Side-chain replacements in a nanobody against a head-tail joining protein

The target was a head-tail joining protein from Phyllobacteriaceae.

Target sequence: MAKSPLDAMKAQIAKGFKGKLRKGMIRRMVPGTGVDDFGDPVGMVPADFSFEGIRESFDASWAASAGIPSTDVGILVLLGSTAVEPKQGDTVQIEGMWHQVRRVLDIDPAGASMRLQAYEVSAP

Starting nanobody, numbered sequentially along the chain: EVQLVESGGGLVQAGGSLRLSCAASGSISNFIVMGWYRQAPGKQRVVVASIVSDGNTAYSNSVKGRFTISRDNAKNTVYLQMNSLKPEDTAVYYCWLLLLGSGSYWGQGTQVTVSS

Predicted starting complex, target first:
């Protein structure tokens, strides 16, 4: 069967990132199920999802024009490499450092990659 | 920040040729993919052709054998050579660029109209 044009572009994007990505982990707090040792409903618990991506500094001129704090970094996520789409509120480990996701900056038009704005935090 | 400016669109008879250009305002040495999308009236914007930083190209089935994507590194420019044009190629053509560390950029589009 012929592949869709979007599938071809996703493959091209993944090919362009080949050799430039690191392994990382997305941590999301999700509702737990059941009860704790005291019979109370379990609250939010962590769920971890692997991904491939890269931690980057923003271009200084662009970051200044976009109002991005100097403490923030970019994290690129190859969406085909993970089971979840990252979002505000997630924490992300990459290159040995944990980050709080501040927001999603953009998704490429083919839906292959996403850029996050994040800042470093202590390991959760 | 990078700006993309497309040129080379216009009106052409079926069977004719056009060459689209997309000039980038800054360095694109860190690009991941450059490409062309098109949007026909009443339709969604779709991929036409792409070129990866390693030189690999890909084309939609509807344009294979008729269109060729290429680049000129010295001029920060990507081209789309469109041969054997058909009325169904009528669309606004958009240049698209994905840069490592900066995200993606669109041009403003250039109209291509192919008359029968």
């Amino acid at each position: 069967m012929a592949k869709s044009p979007l599938d071809a572009m996703k493959a091209q994007i993944a090919k362009g990132f080949k050799g430039k990505l690191r392994k990382g982990m997305i941590r999301r707090m999700v509702p737990g199920t059941g009860v704790d040792d005291f019979g109370d409903p379990v609250g939010m618990v962590p769920a971890d999802f692997s991904f491939e991506g890269i931690r980057e500094s923003f271009d200084a001129s662009w970051a200044a024009s976009a109002g991005i704090p100097s403490t923030d970094v970019g994290i690129l996520v190859l969406l085909g490499s993970t089971a979840v789409e990252p979002k505000q509120g997630d924490t992300v480990q990459i290159e040995g450092m944990w980050h709080q996701v501040r927001r999603v900056l953009d998704i490429d038009p083919a839906g292959a990659s996403m850029r996050l704005q994040a800042y470093e935090v202590s390991a959760p | 920040e990078v700006q993309l400016v497309e040129s080379g669109g216009g009106l052409v008879q079926a069977g004719g040729s056009l060459r689209l250009s997309c000039a980038a305002s800054g360095s694109i040495s860190n690009f991941i993919v450059m490409g062309w999308y098109r949007q026909a009236p009443g339709k969604q914007r779709v991929v036409v052709a792409s070129i990866v930083s390693d030189g690999n190209t890909a084309y939609s089935n509807s344009v294979k054998g008729r269109f060729t994507i290429s680049r000129d590194n010295a001029k920060n420019t990507v081209y789309l050579q469109m041969n054997s044009l058909k009325p169904e190629d009528t669309a606004v053509y958009y240049c698209w660029l994905l840069l490592l560390g900066s995200g993606s950029y669109w041009g403003q589009g250039t109209q291509v109209t192919v008359s029968s």

All structures and effects described here came from computational prediction rather than measurement, and real binding may differ.

The first variant made the replacement I32L in the starting nanobody, which served as the initial reference. In CDR1, I32 lay against G16 and F17 on a target helix. The calculations indicated that I32L strongly disfavored complex formation, and it was dropped. No reliable binding pose emerged. Leucine is as large and greasy as isoleucine, so the position of the branch probably mattered.

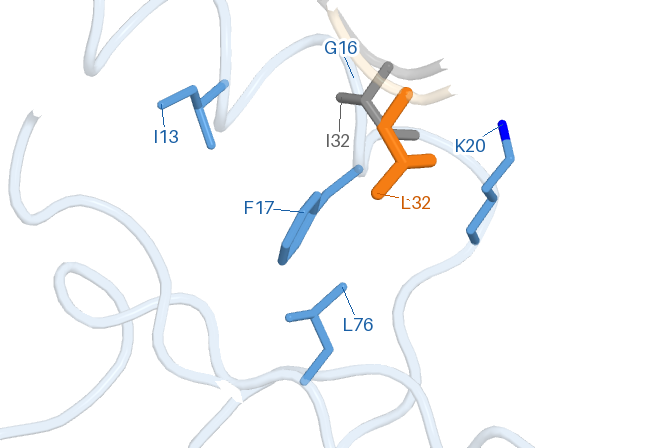
I32L near target I13, G16, F17 and K20, with the old side chain gray, the new one orange and target residues blue. The close-ups each come from a single predicted structure, whose polar contacts are dashed; a bond that most other predictions lack is treated as absent in the text.

L98V changed a CDR3 leucine that rested on target I13 and F17. The predicted effect on binding was strongly negative, so leucine stayed. The nanobody could not be placed with confidence, perhaps because valine was too short to reach this hydrophobic patch.

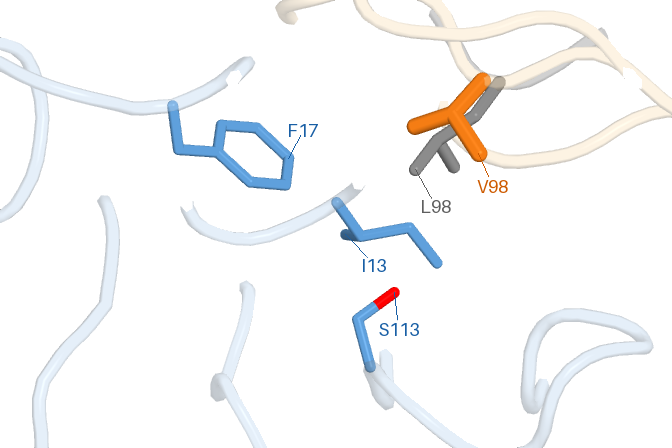
L98V with target I13, F17 and S113.

I51R/T57L altered two CDR2 residues that only grazed target Q12. In predicted binding, this variant fell far behind the reference and was discarded. It gave no dependable complex, which such marginal contacts did not explain. Position 51 usually faces into a nanobody's core, where a charge could be disruptive, but neither replacement was tested alone.

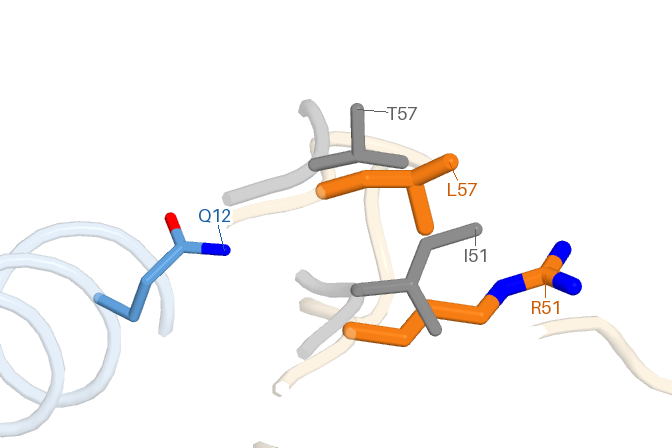
I51R/T57L with target Q12.

S104H replaced a CDR3 serine that just brushed D108 and P109 in a target loop. The variant showed improved binding in the prediction and became the reference. H104 packed against both residues, suggesting that its ring bridged a gap serine had left open and offered a flat face to the proline.

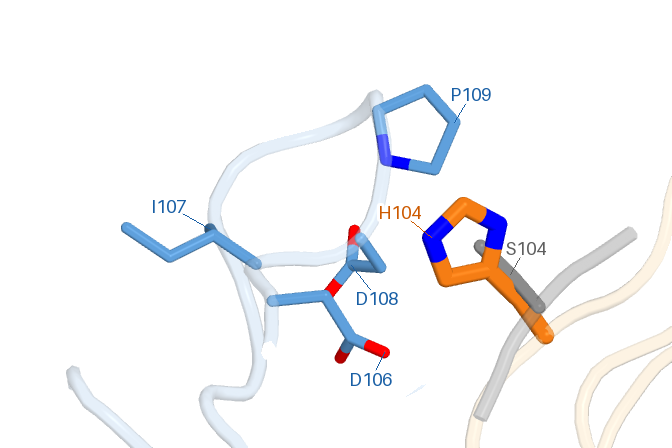
S104H beside target D106 through P109.

A58Y/L98S combined a change in CDR2, where A58 touched target Q12, with one at the leucine covering target I13 and F17. The result was likely a far poorer binder than the reference, according to the model, and was not kept. Its pose was uncertain. A small polar serine could have left the hydrophobic patch uncovered, although the tyrosine's share was unknown.

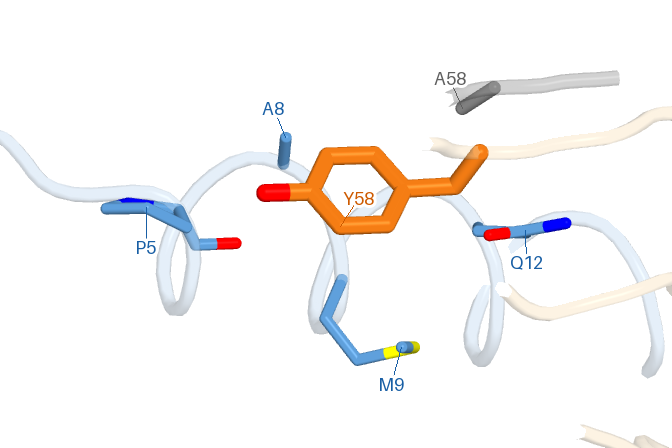
A58Y with target P5, A8, M9 and Q12.

A58L changed that same alanine beside target Q12, this time alone. The variant was expected to bind more strongly than the reference, and A58L was carried forward with S104H. L58 reached A8 and M9 as well as Q12, so wider nonpolar coverage of the target helix was a plausible cause. Elsewhere, binder S53 gained a hydrogen bond to target K20, and binder L100 met target I54. The nanobody also gave up the packing of V33 on target Q12 and Y37 on target M9, along with the backbone hydrogen bond from its N56 to Q12.

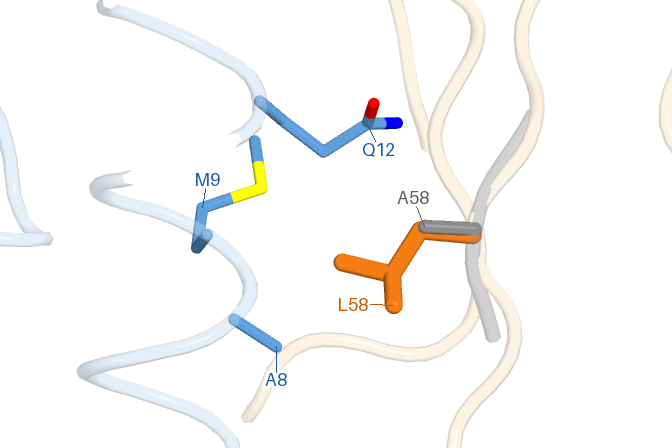
A58L with target A8, M9 and Q12.

L58T then replaced the new leucine spanning target A8, M9 and Q12. The calculations indicated that this disfavored complex formation, so L58 remained. Threonine held on to Q12 only. Binder Y37 and N56 recovered their lost contacts, but apparently these did not make up for the reach of a longer, nonpolar side chain.

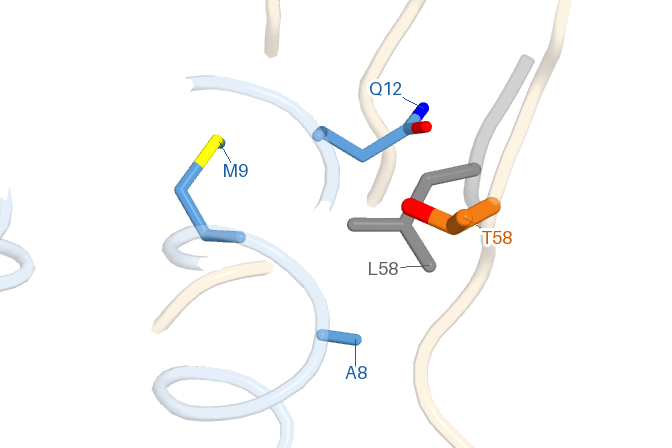
L58T with target A8, M9 and Q12.

L98I swapped the leucine on target I13 and F17 for its isomer. The computed effect on binding was sharply negative, and the reference stood. No convincing pose was found. With size and hydrophobicity preserved, the likely issue was shape: isoleucine, like valine, branches next to the backbone and may have fitted poorly here.

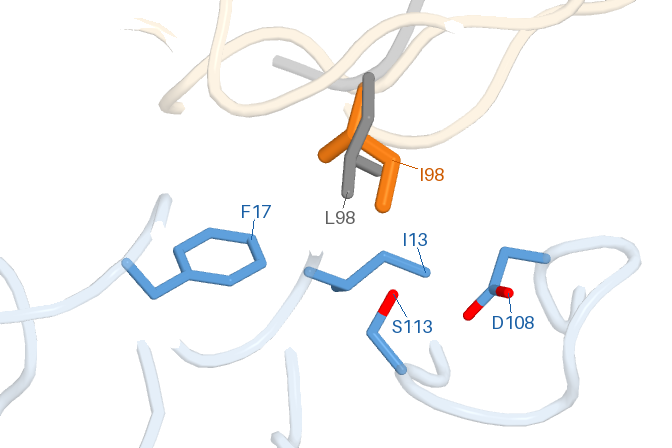
L98I with target I13, F17, D108 and S113.

V33F enlarged a CDR1 valine that sat against target I13. Its modelled binding underperformed the reference by a wide margin, and valine was retained. The model could not settle on a complex, possibly because there was no room for a phenyl ring so close to the helix.

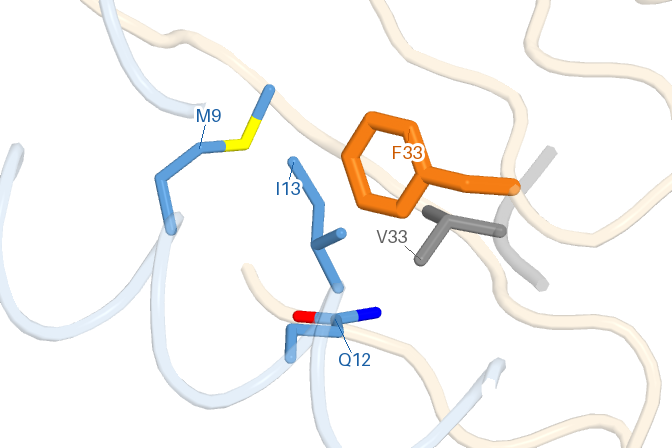
V33F with target M9, Q12 and I13.

I32V/L100F changed both I32, on target G16 and F17, and the CDR3 residue L100, on target F17 and I54. The variant showed greatly reduced predicted binding and was set aside. Both new residues kept those partners, and F100 also reached target K20. However, binder S53 lost its hydrogen bond to K20, and binder H104 came off target P109. The ring may have crowded the lysine, or valine may have packed less snugly, but the contacts did not clearly account for so large a drop.

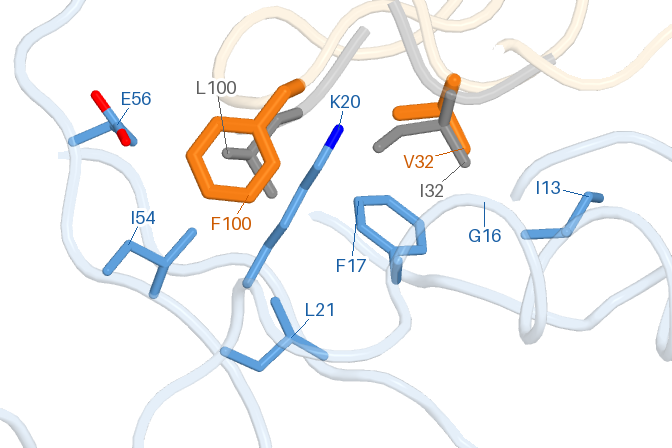
I32V/L100F with target G16, F17, K20 and I54.

I51T/G101L involved I51, barely in reach of target Q12, and the CDR3 glycine whose backbone hydrogen-bonded to target R115. As modelled, it was likely on par with the reference, which stayed in place. L101 traded that bond for packing on target I54. Backbone hydrogen bonds appeared from binder S50 and N56 to target Q12 and from binder S102 to target E56, while binder H104 left target P109. The gains and losses may have cancelled.

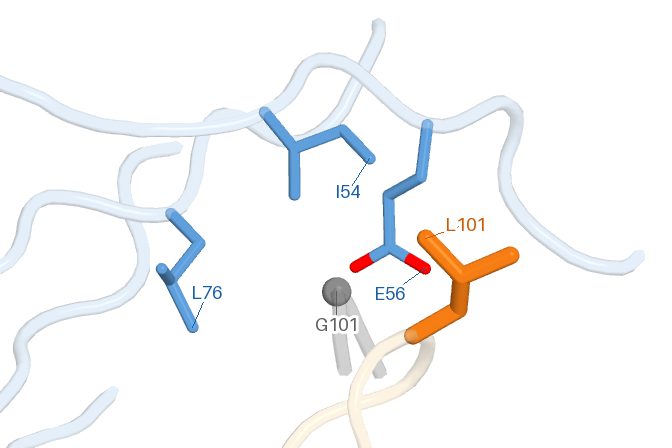
G101L with target I54, E56 and L76.

L98P/S102G replaced the leucine on target I13 and F17 and a CDR3 serine whose backbone bonded to target R115. This variant was expected to bind much more weakly than the reference and went no further. There was no trustworthy pose to inspect. Proline removes a backbone hydrogen bond donor and glycine adds flexibility, so either could have unsettled CDR3, on top of the loss of the leucine.

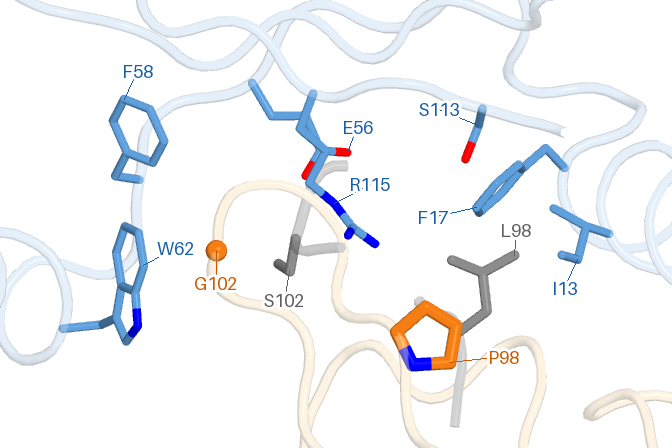
L98P/S102G with target I13, F17, E56 and R115.

L100N/S102T changed the leucine touching target F17 and I54, together with the serine bonded to target R115. The calculations indicated that the pair heavily disfavored complex formation, and neither was kept. The binding mode was unresolved. Polar asparagine would be a poor match for those hydrophobic partners, though threonine might also have strained the loop.

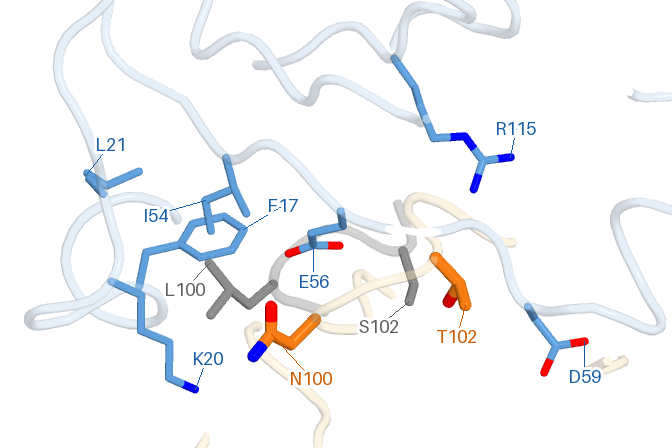
L100N/S102T with target F17, I54, E56 and R115.

L98W/G101P again changed the leucine over target I13 and F17, now with the glycine bonded to target R115. The effect on predicted binding was severely negative, leaving the reference unchanged. No credible complex resulted. Tryptophan may have been too bulky for a site that seemed to need leucine's shape, and proline may have distorted the loop.

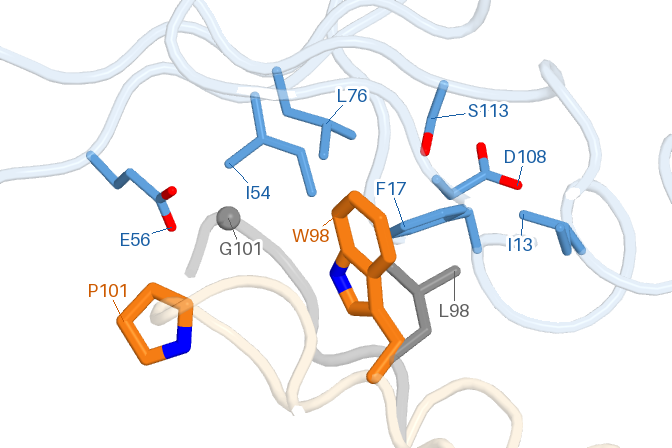
L98W/G101P with target I13, F17, I54 and E56.

I51V trimmed the CDR2 isoleucine that skimmed target Q12. Its computed binding paralleled that of the reference, and it was not adopted. V51 remained just as peripheral, consistent with a side chain that contributed little directly to the interface.

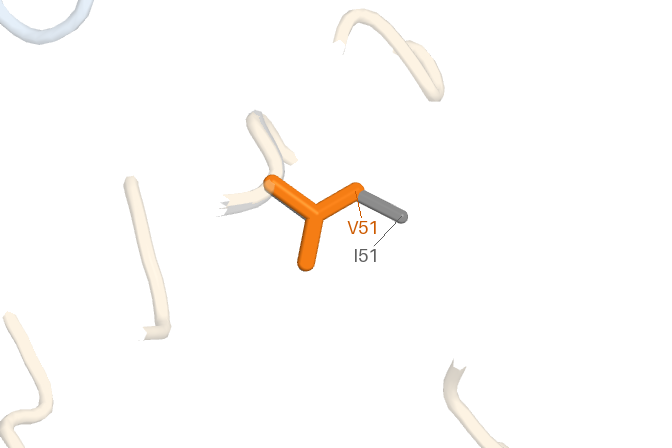
I51V, with no target residue near enough to be drawn.

V52T/G101R changed a CDR2 valine lying on target Q12 and the glycine bonded to target R115. The variant showed improved predicted binding and became the reference. T52 still touched Q12, while R101 lay along target I54 and E56 and hydrogen-bonded to the backbone of target R55. The backbone of binder S102 switched from target R115 to E56, binder N56 regained its bond to Q12, and binder D54 lost a salt bridge to target K15. Arginine's long stem and charged tip plausibly suited a strand bearing both hydrophobic and acidic residues, but its contribution was not separated from that of T52.

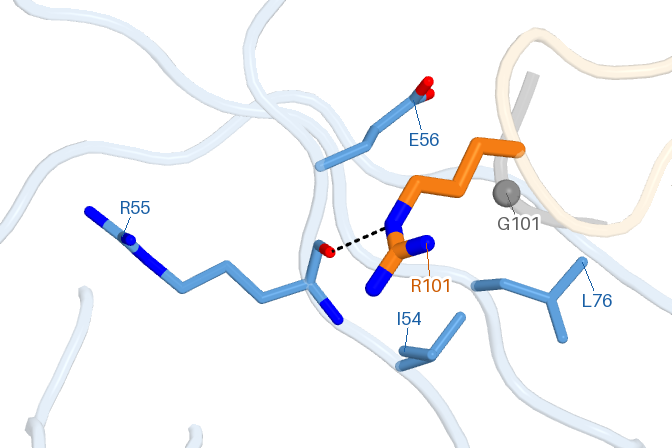
G101R with target I54, R55, E56 and L76.

The best design overall was V52T/A58L/G101R/S104H, with a confidently modelled interface and far better predicted binding than the starting nanobody.

Final sequence: EVQLVESGGGLVQAGGSLRLSCAASGSISNFIVMGWYRQAPGKQRVVVASITSDGNTLYSNSVKGRFTISRDNAKNTVYLQMNSLKPEDTAVYYCWLLLLRSGHYWGQGTQVTVSS

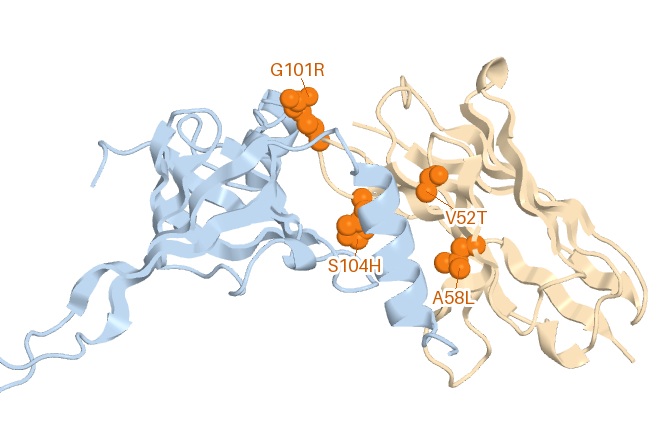
The final complex, with the target pale blue, the binder pale orange and side chains that differ from the start as orange spheres.

For this target, the predictions favored a closely fitted hydrophobic center, with binder I32, V33, W96, L98 and L100 covering target M9, I13, G16, F17 and I54. Around it, binder S50 and N56 hydrogen-bonded to target Q12, and binder S53 to target K20. The gains came at the edges, in variants where small residues gave way to longer ones. The model preferred leucine at binder position 58 along the target helix, a histidine ring at 104 against target D108 and P109, and arginine at 101 along the target strand, the last tested only together with threonine at 52.

The predictions argued against reshaping the center, where even an isomer at 32 or 98, or an aromatic ring at 33, was very costly. Every variant that replaced L98 fared badly, as did both pairs that replaced L100 and the pair that put a charge at 51, while a short polar residue at 58 was a smaller setback. The favored binder kept its central aliphatic side chains as they were and extended its reach around the rim.